# Minibinder variants against a NifU C-terminal domain protein

The target was the NIF system FeS cluster assembly NifU C-terminal domain-containing protein from the Bacteroidota/Chlorobiota group.

Target sequence: MSENVSMTAAKDPGLRVQVEAALDTLRPYLEADGGSVRLVEITEEMVVELELLGACETCPMSSMTLRAGIEQAVKRSVPQINRVEAVNV

Starting binder sequence: SPFDEFLRTILRLFKSAIDKGQPRSIFGVLLHTLRQFGPDVLAEERFRRRNMALVDEIEEVAEAFLRGEMSKREARARVRAIMEEIRRVVEEAQ

This is the structural model for those sequences.
């Protein structure tokens, strides 16, 4: 009765919940400048794919530093994560 | 120390944010990340308190810089010095 013996990391509901919780801790800071972030997917390679929204979307140099900062926060909360990428910048 | 790489990475990101004149949200994300670091690595409350006071000092530097009250050179130098103090607190607590 165990045909569904494994899920990929991308489909693990606990992993998405953990990553979303980490992003929630950052949202007040992003929203203070009119920005936001949306979780798109967690890949099998344990890469978190995000969309940067609003003010966070419109400056590539800010987006690169912000992505790296978000990456550090996510990796501290969810050590299984290898990287964070912004797919829309 | 396994924390040295993390602290060096955070310092690089602060310097990048200062050099590029980044908005307040980026400094907020970096400060938040530093504040979450303490509970994971500092068992004794006195070290946690000292660490948090140092992070508050970085926040004061970032705010002065964002208000135009501090140059890029001074802001980088002060953040670097405070981050070195954080490293010493972590080392002492080991």
């Amino acid at each position: 009765m165990s045909e569904n013996v494994s899920m990929t990391a991308a489909k693990d509901p606990g992993l998405r919940v953990q990553v979303e919780a980490a992003l929630d801790t950052l949202r007040p800071y992003l929203e203070a400048d009119g920005g936001s972030v949306r979780l798109v997917e967690i890949t099998e390679e344990m890469v978190v794919e995000l969309e940067l929204l609003g003010a966070c979307e419109t400056c590539p140099m800010s987006s690169m530093t912000l992505r790296a900062g978000i990456e550090q926060a996510v990796k501290r909360s969810v050590p299984q994560i290898n990287r964070v990428e912004a797919v829309n910048v | 120390s396994p924390f040295d790489e993390f602290l060096r990475t955070i310092l690089r990101l602060f310097k990048s944010a200062i050099d590029k004149g980044q908005p307040r949200s980026i400094f907020g994300v970096l400060l938040h990340t530093l504040r979450q670091f303490g509970p994971d690595v500092l068992a004794e409350e006195r070290f946690r308190r000292r660490n948090m006071a140092l992070v508050d000092e970085i926040e004061e530097v970032a705010e002065a810089f964002l208000r135009g009250e501090m140059s890029k050179r001074e802001a980088r130098a002060r953040v670097r010095a405070i981050m070195e103090e954080i490293r010493r607190v972590v080392e002492e607590a080991q």

All structures and binding outcomes here were predicted by computation, and none was measured in an assay.

Step 1. Phe6 to Trp with Gly28 to Arg had a negative predicted binding outlook against the starting binder, which remained the reference. Trp6 still lay against target Arg76 and added a hydrogen bond to target Gln72, while Arg28 rested on target Tyr29, which the glycine had only grazed. However, binder Ser16 lost its hydrogen bond to target Thr65 and binder Ile26 left target Ser62, which may have outweighed the gains.

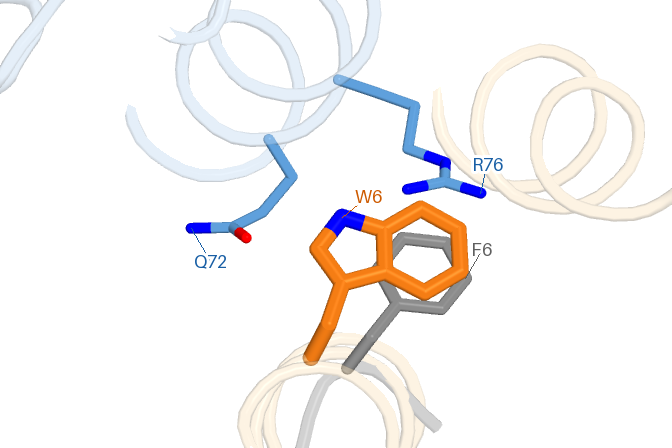
Phe6 to Trp, with the old side chain gray, the new one orange, and target Gln72 and Arg76 blue. Here and below, any dashes link polar atoms that lie close in one sampled model; the text goes by what most predictions agree on, which may be fewer bonds.

Step 2. If His32 was changed to Pro, binding was predicted to weaken greatly. His32, in binder helix 2, had hydrogen-bonded to target Thr25 and nestled against target Thr25, Leu26 and Tyr29. The variant could not be placed reliably on the target, plausibly because proline both removed those contacts and disturbed the helix.

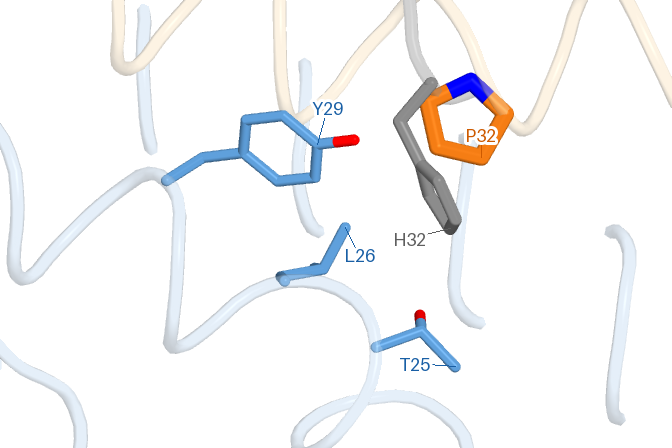
His32 to Pro, with target Thr25, Leu26 and Tyr29.

Step 3. Modeling suggested that, upon changing Gln22 to Ala, the binder lost affinity. The loop glutamine had leaned on target Ser62 and hydrogen-bonded to it, whereas alanine hardly reached it. Losing that polar contact probably mattered in this version of the binder.

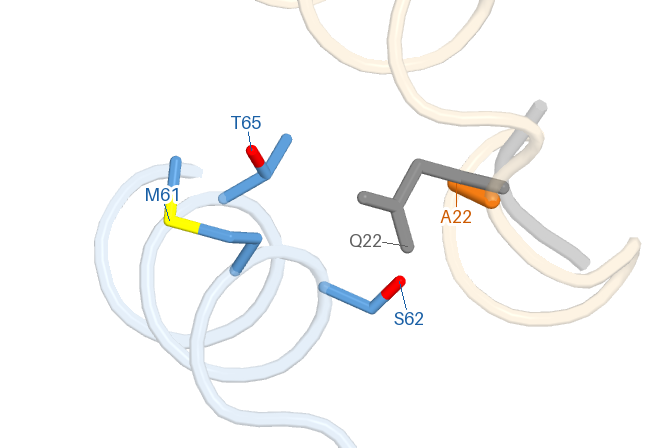
Gln22 to Ala, with target Met61, Ser62 and Thr65.

Step 4. In the variant with Leu13 to His and Phe37 to Gln, predicted recognition of the target was far poorer. Binder Leu13 had covered target Ala68, and binder Phe37 had lain against target Arg76. No trustworthy complex emerged. Making these hydrophobic positions polar was a likely cause, though neither edit was tested alone.

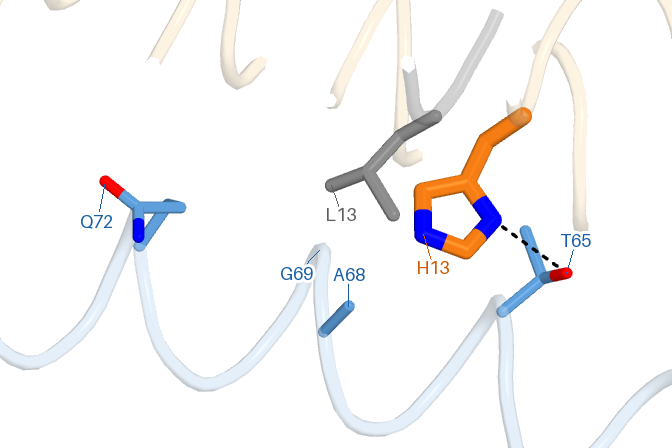
Leu13 to His, with target Thr65, Ala68, Gly69 and Gln72.

Step 5. Of the reference and the Arg24 to Tyr variant, the better predicted binder was the reference, by a wide margin. Arg24, in helix 2, had hydrogen-bonded to target Asp33 through its backbone, as tyrosine could in principle also do. The variant's placement was uncertain, and the contacts did not explain the loss.

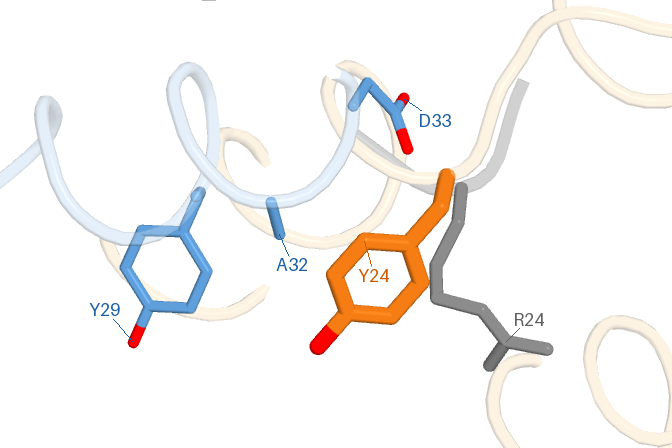
Arg24 to Tyr, with target Tyr29, Ala32 and Asp33.

Step 6. For Phe3 to Asp with Ile10 to Met, the computed verdict was an improved binder, and it became the reference. Both edits lay in helix 1. Position 3 had no lasting target contact before or after, and Met10 rested on target Gln72 as isoleucine had. Flexible methionine may have fitted better, but the contacts did not show which edit helped.

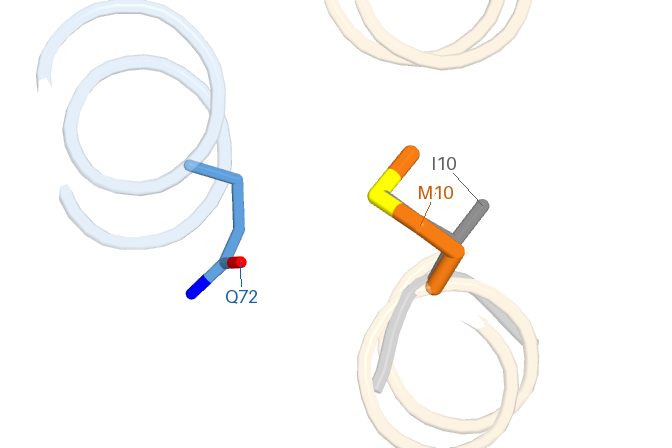
Ile10 to Met, with target Gln72.

Step 7. Leu13 to Phe with Ile26 to Val had a strongly negative predicted binding outlook. Phe13 kept the contact with target Ala68 and extended to target Gln72. The shorter Val26 held target Thr65 but no longer reached target Leu66. The aromatic ring may have been too bulky for the helices to sit closely, although the two effects were not separated.

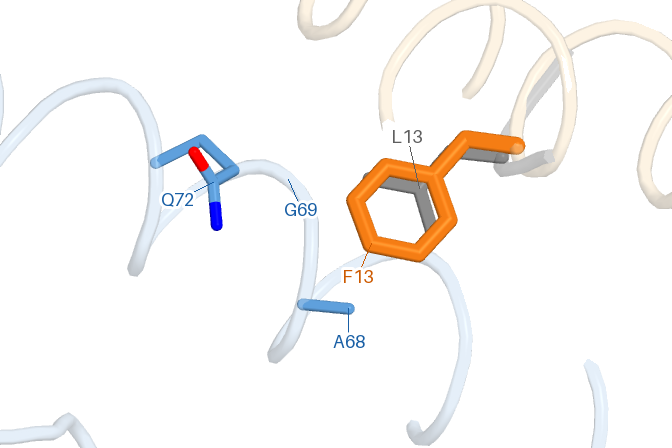
Leu13 to Phe, with target Ala68, Gly69 and Gln72.

Step 8. If Asp40 was changed to Gln, binding was predicted to improve, and the edit joined the reference. Asp40, in helix 3, had formed a salt bridge with target Arg76, while Gln40 made no persistent contact. Target Arg76 instead gained a salt bridge with binder Asp3 and a backbone hydrogen bond with binder Gln36. This change of partners may have seated the binder better.

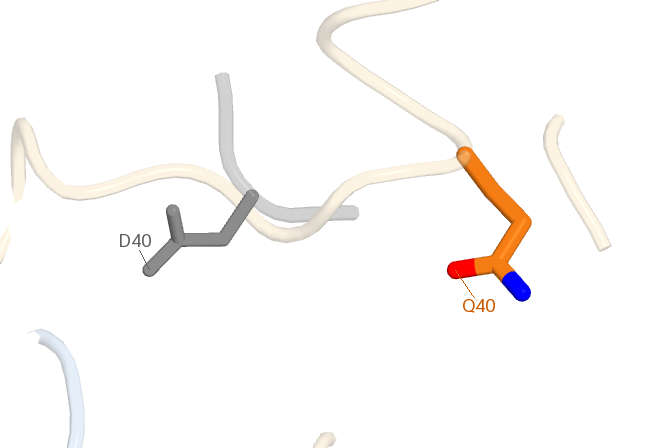
Asp40 to Gln, with the old binder laid onto the new pose and no target residue near enough to draw.

Step 9. Modeling suggested that, upon changing Gln22 to Ala and Ile26 to Val, the binder gained affinity, and both edits entered the reference. Ala22 gave up hydrogen bonds to target Ser62 and the backbone of target Met61, while Val26 stayed against target Thr65 and Leu66. Binder Lys20 gained a hydrogen bond to target Thr65, and binder Phe37 settled on target Arg76 as binder Gln36 lost its bond there. Each edit had appeared in a losing variant, so their value seemed to depend on the surrounding sequence.

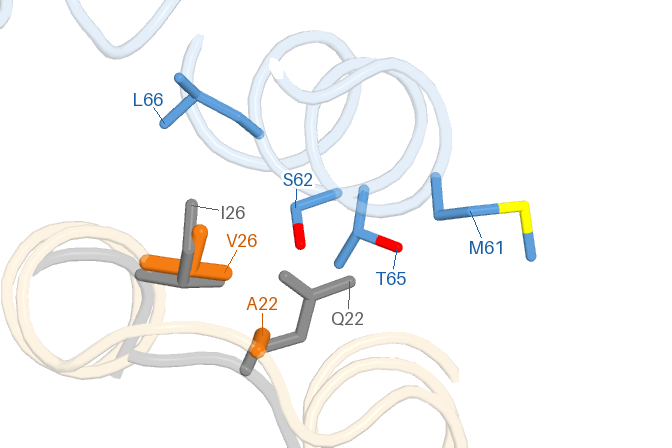
Ile26 to Val and Gln22 to Ala, with target Met61, Ser62, Thr65 and Leu66.

Step 10. In the variant with Met10 to Gln and Leu13 to Gly, predicted recognition was poorer. Gln10 only brushed target Gln72, where methionine had packed, and Gly13 left target Ala68 and scarcely met target Thr65. Binder Arg24 regained a backbone hydrogen bond to target Asp33, apparently too little to offset the lost hydrophobic surface. Glycine may also have loosened helix 1.

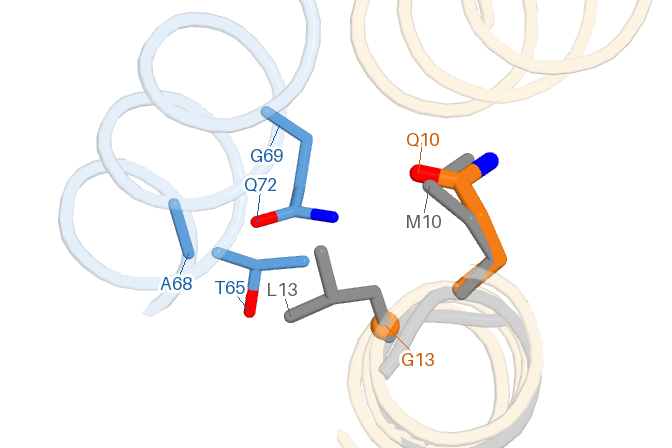
Leu13 to Gly and Met10 to Gln, with target Thr65, Ala68, Gly69 and Gln72.

Step 11. Of the reference and the Arg8 to Glu variant, neither was predicted to bind appreciably better, so the reference stood. Neither side chain engaged the target steadily from this helix 1 position, which probably explained why charge reversal was tolerated.

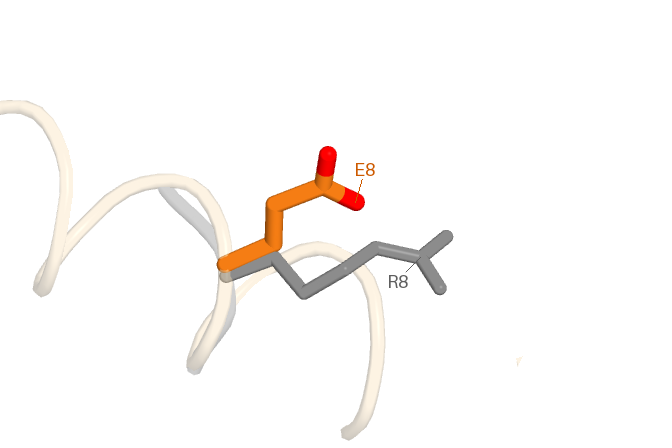
Arg8 to Glu, with no target residue near enough to draw.

Step 12. For Lys20 to Gln with His32 to Arg, the computed verdict was a roughly equivalent binder, and neither edit was kept. Gln20 preserved lysine's hydrogen bonds to target Thr65 and the target Met61 backbone, and added packing on that methionine. Arg32 stayed on target Leu26 and Tyr29 but lost target Thr25. Binder Ser16 lost its bond to target Thr65, while binder Arg24 bonded to target Asp33 and binder Val29 reached target Leu26, so gains and losses may have cancelled.

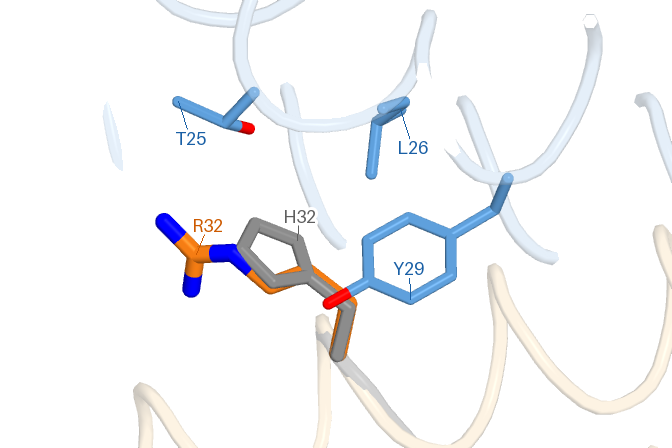
His32 to Arg, with target Thr25, Leu26 and Tyr29.

Step 13. Val29 to Trp with Thr33 to Met had a strongly negative predicted binding outlook. Val29 had fitted against target Leu30, Leu66 and Gly69, and tryptophan exchanged the first of these for target Leu26 and Tyr29. Met33 kept target Ala73 but traded target Gln72 for Gly69. Despite new polar contacts near the binder's N terminus, binder Met10 left target Gln72, and binder Ser16 and Lys20 lost their bonds to target Thr65. The added bulk on helix 2 probably levered part of helix 1 away.

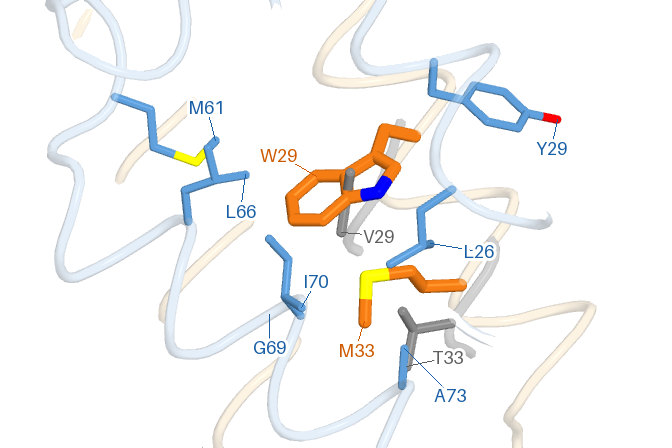
Val29 to Trp and Thr33 to Met, with target residues including Leu26, Tyr29, Leu66, Gly69 and Ala73.

Step 14. If Asp3 was changed to Asn, binding was predicted to stay about the same, and the reference was retained. The neutral amide lost the salt bridge with target Arg76. Perhaps in compensation, binder Gln40 lay against that arginine and hydrogen-bonded to its backbone, and binder Lys20 leaned on target Met61.

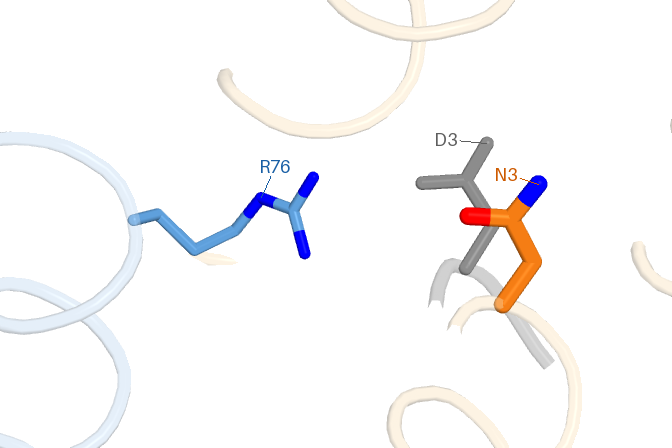
Asp3 to Asn, with target Arg76.

Step 15. Modeling suggested that, upon changing Pro39 to Arg, the binder roughly retained its affinity, and the edit was not adopted. The loop proline had only skimmed target Arg76, and arginine found no stable partner. Small shifts elsewhere seemed to balance: binder Arg24, Ser25 and Gln40 gained contacts with target Asp33, Leu30 and Arg76 respectively, while binder His32 lost its packing against target Thr25.

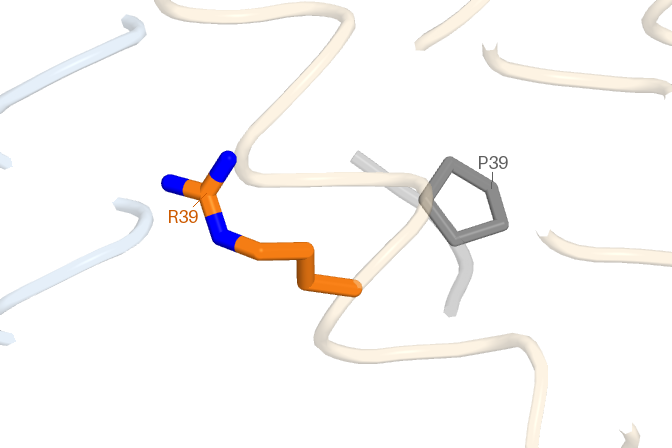
Pro39 to Arg, with the old binder laid onto the new pose and no target residue near enough to draw.

Step 16. In the variant with Pro39 to Arg and Lys72 to Arg, predicted recognition was intact but no better, leaving the reference unchanged. Arg39 again lacked a steady partner, as did binder position 72, in helix 5, with either side chain. The shifts elsewhere resembled those of step 15, except that a hydrogen bond from binder Gln36 to target Ser77 appeared instead of the one from binder Gln40.

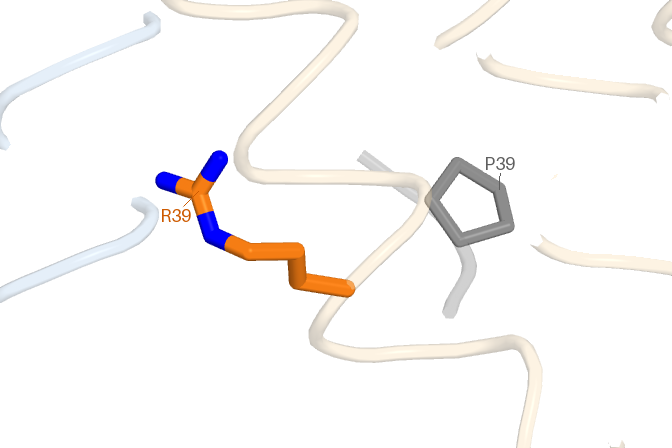
Pro39 to Arg, with the old binder overlaid on the new pose and no target residue close enough to show.

The best design was the step 9 variant, which was predicted to bind far better than the start and had a confidently modeled interface. It carried Phe3 to Asp, Ile10 to Met, Gln22 to Ala, Ile26 to Val and Asp40 to Gln.

Final binder sequence: SPDDEFLRTMLRLFKSAIDKGAPRSVFGVLLHTLRQFGPQVLAEERFRRRNMALVDEIEEVAEAFLRGEMSKREARARVRAIMEEIRRVVEEAQ

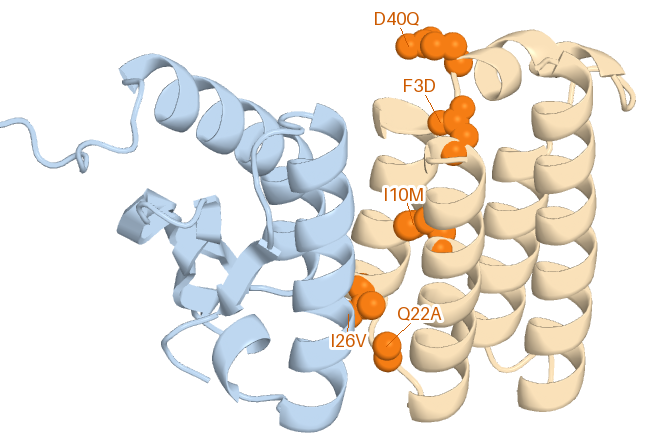
The final complex, with the target pale blue, the binder pale orange and the side chains that differ from the start as orange spheres.

The predictions favored an interface carried by binder helices 1 and 2, with moderately sized hydrophobic side chains at its center. These were Met10 on target Gln72, Leu13 on target Ala68, Val26 on target Thr65 and Leu66, and Val29 on target Leu30, Leu66 and Gly69. The small binder Thr33 sat against target Gln72 and Ala73. Binder Phe6 and Phe37 offered aromatic surfaces to target Arg76, and with Asp3 present, neutral Gln was preferred to Asp at binder position 40.

Around that center, the favored design used hydrogen-bonding side chains: binder Ser16 and Lys20 for target Thr65, binder Ser25 for target Asp33, and binder His32 for target Thr25. Gln20 and Arg32 were tolerated together, and the edits tried at binder positions 8, 39 and 72 mattered little. The predictions argued against Pro32 and Tyr24 in the binder. On the evidence of paired edits only, they also disfavored His, Phe or Gly at 13, Gln at 10 or 37, Trp6 with Arg28, and added bulk at 29 and 33.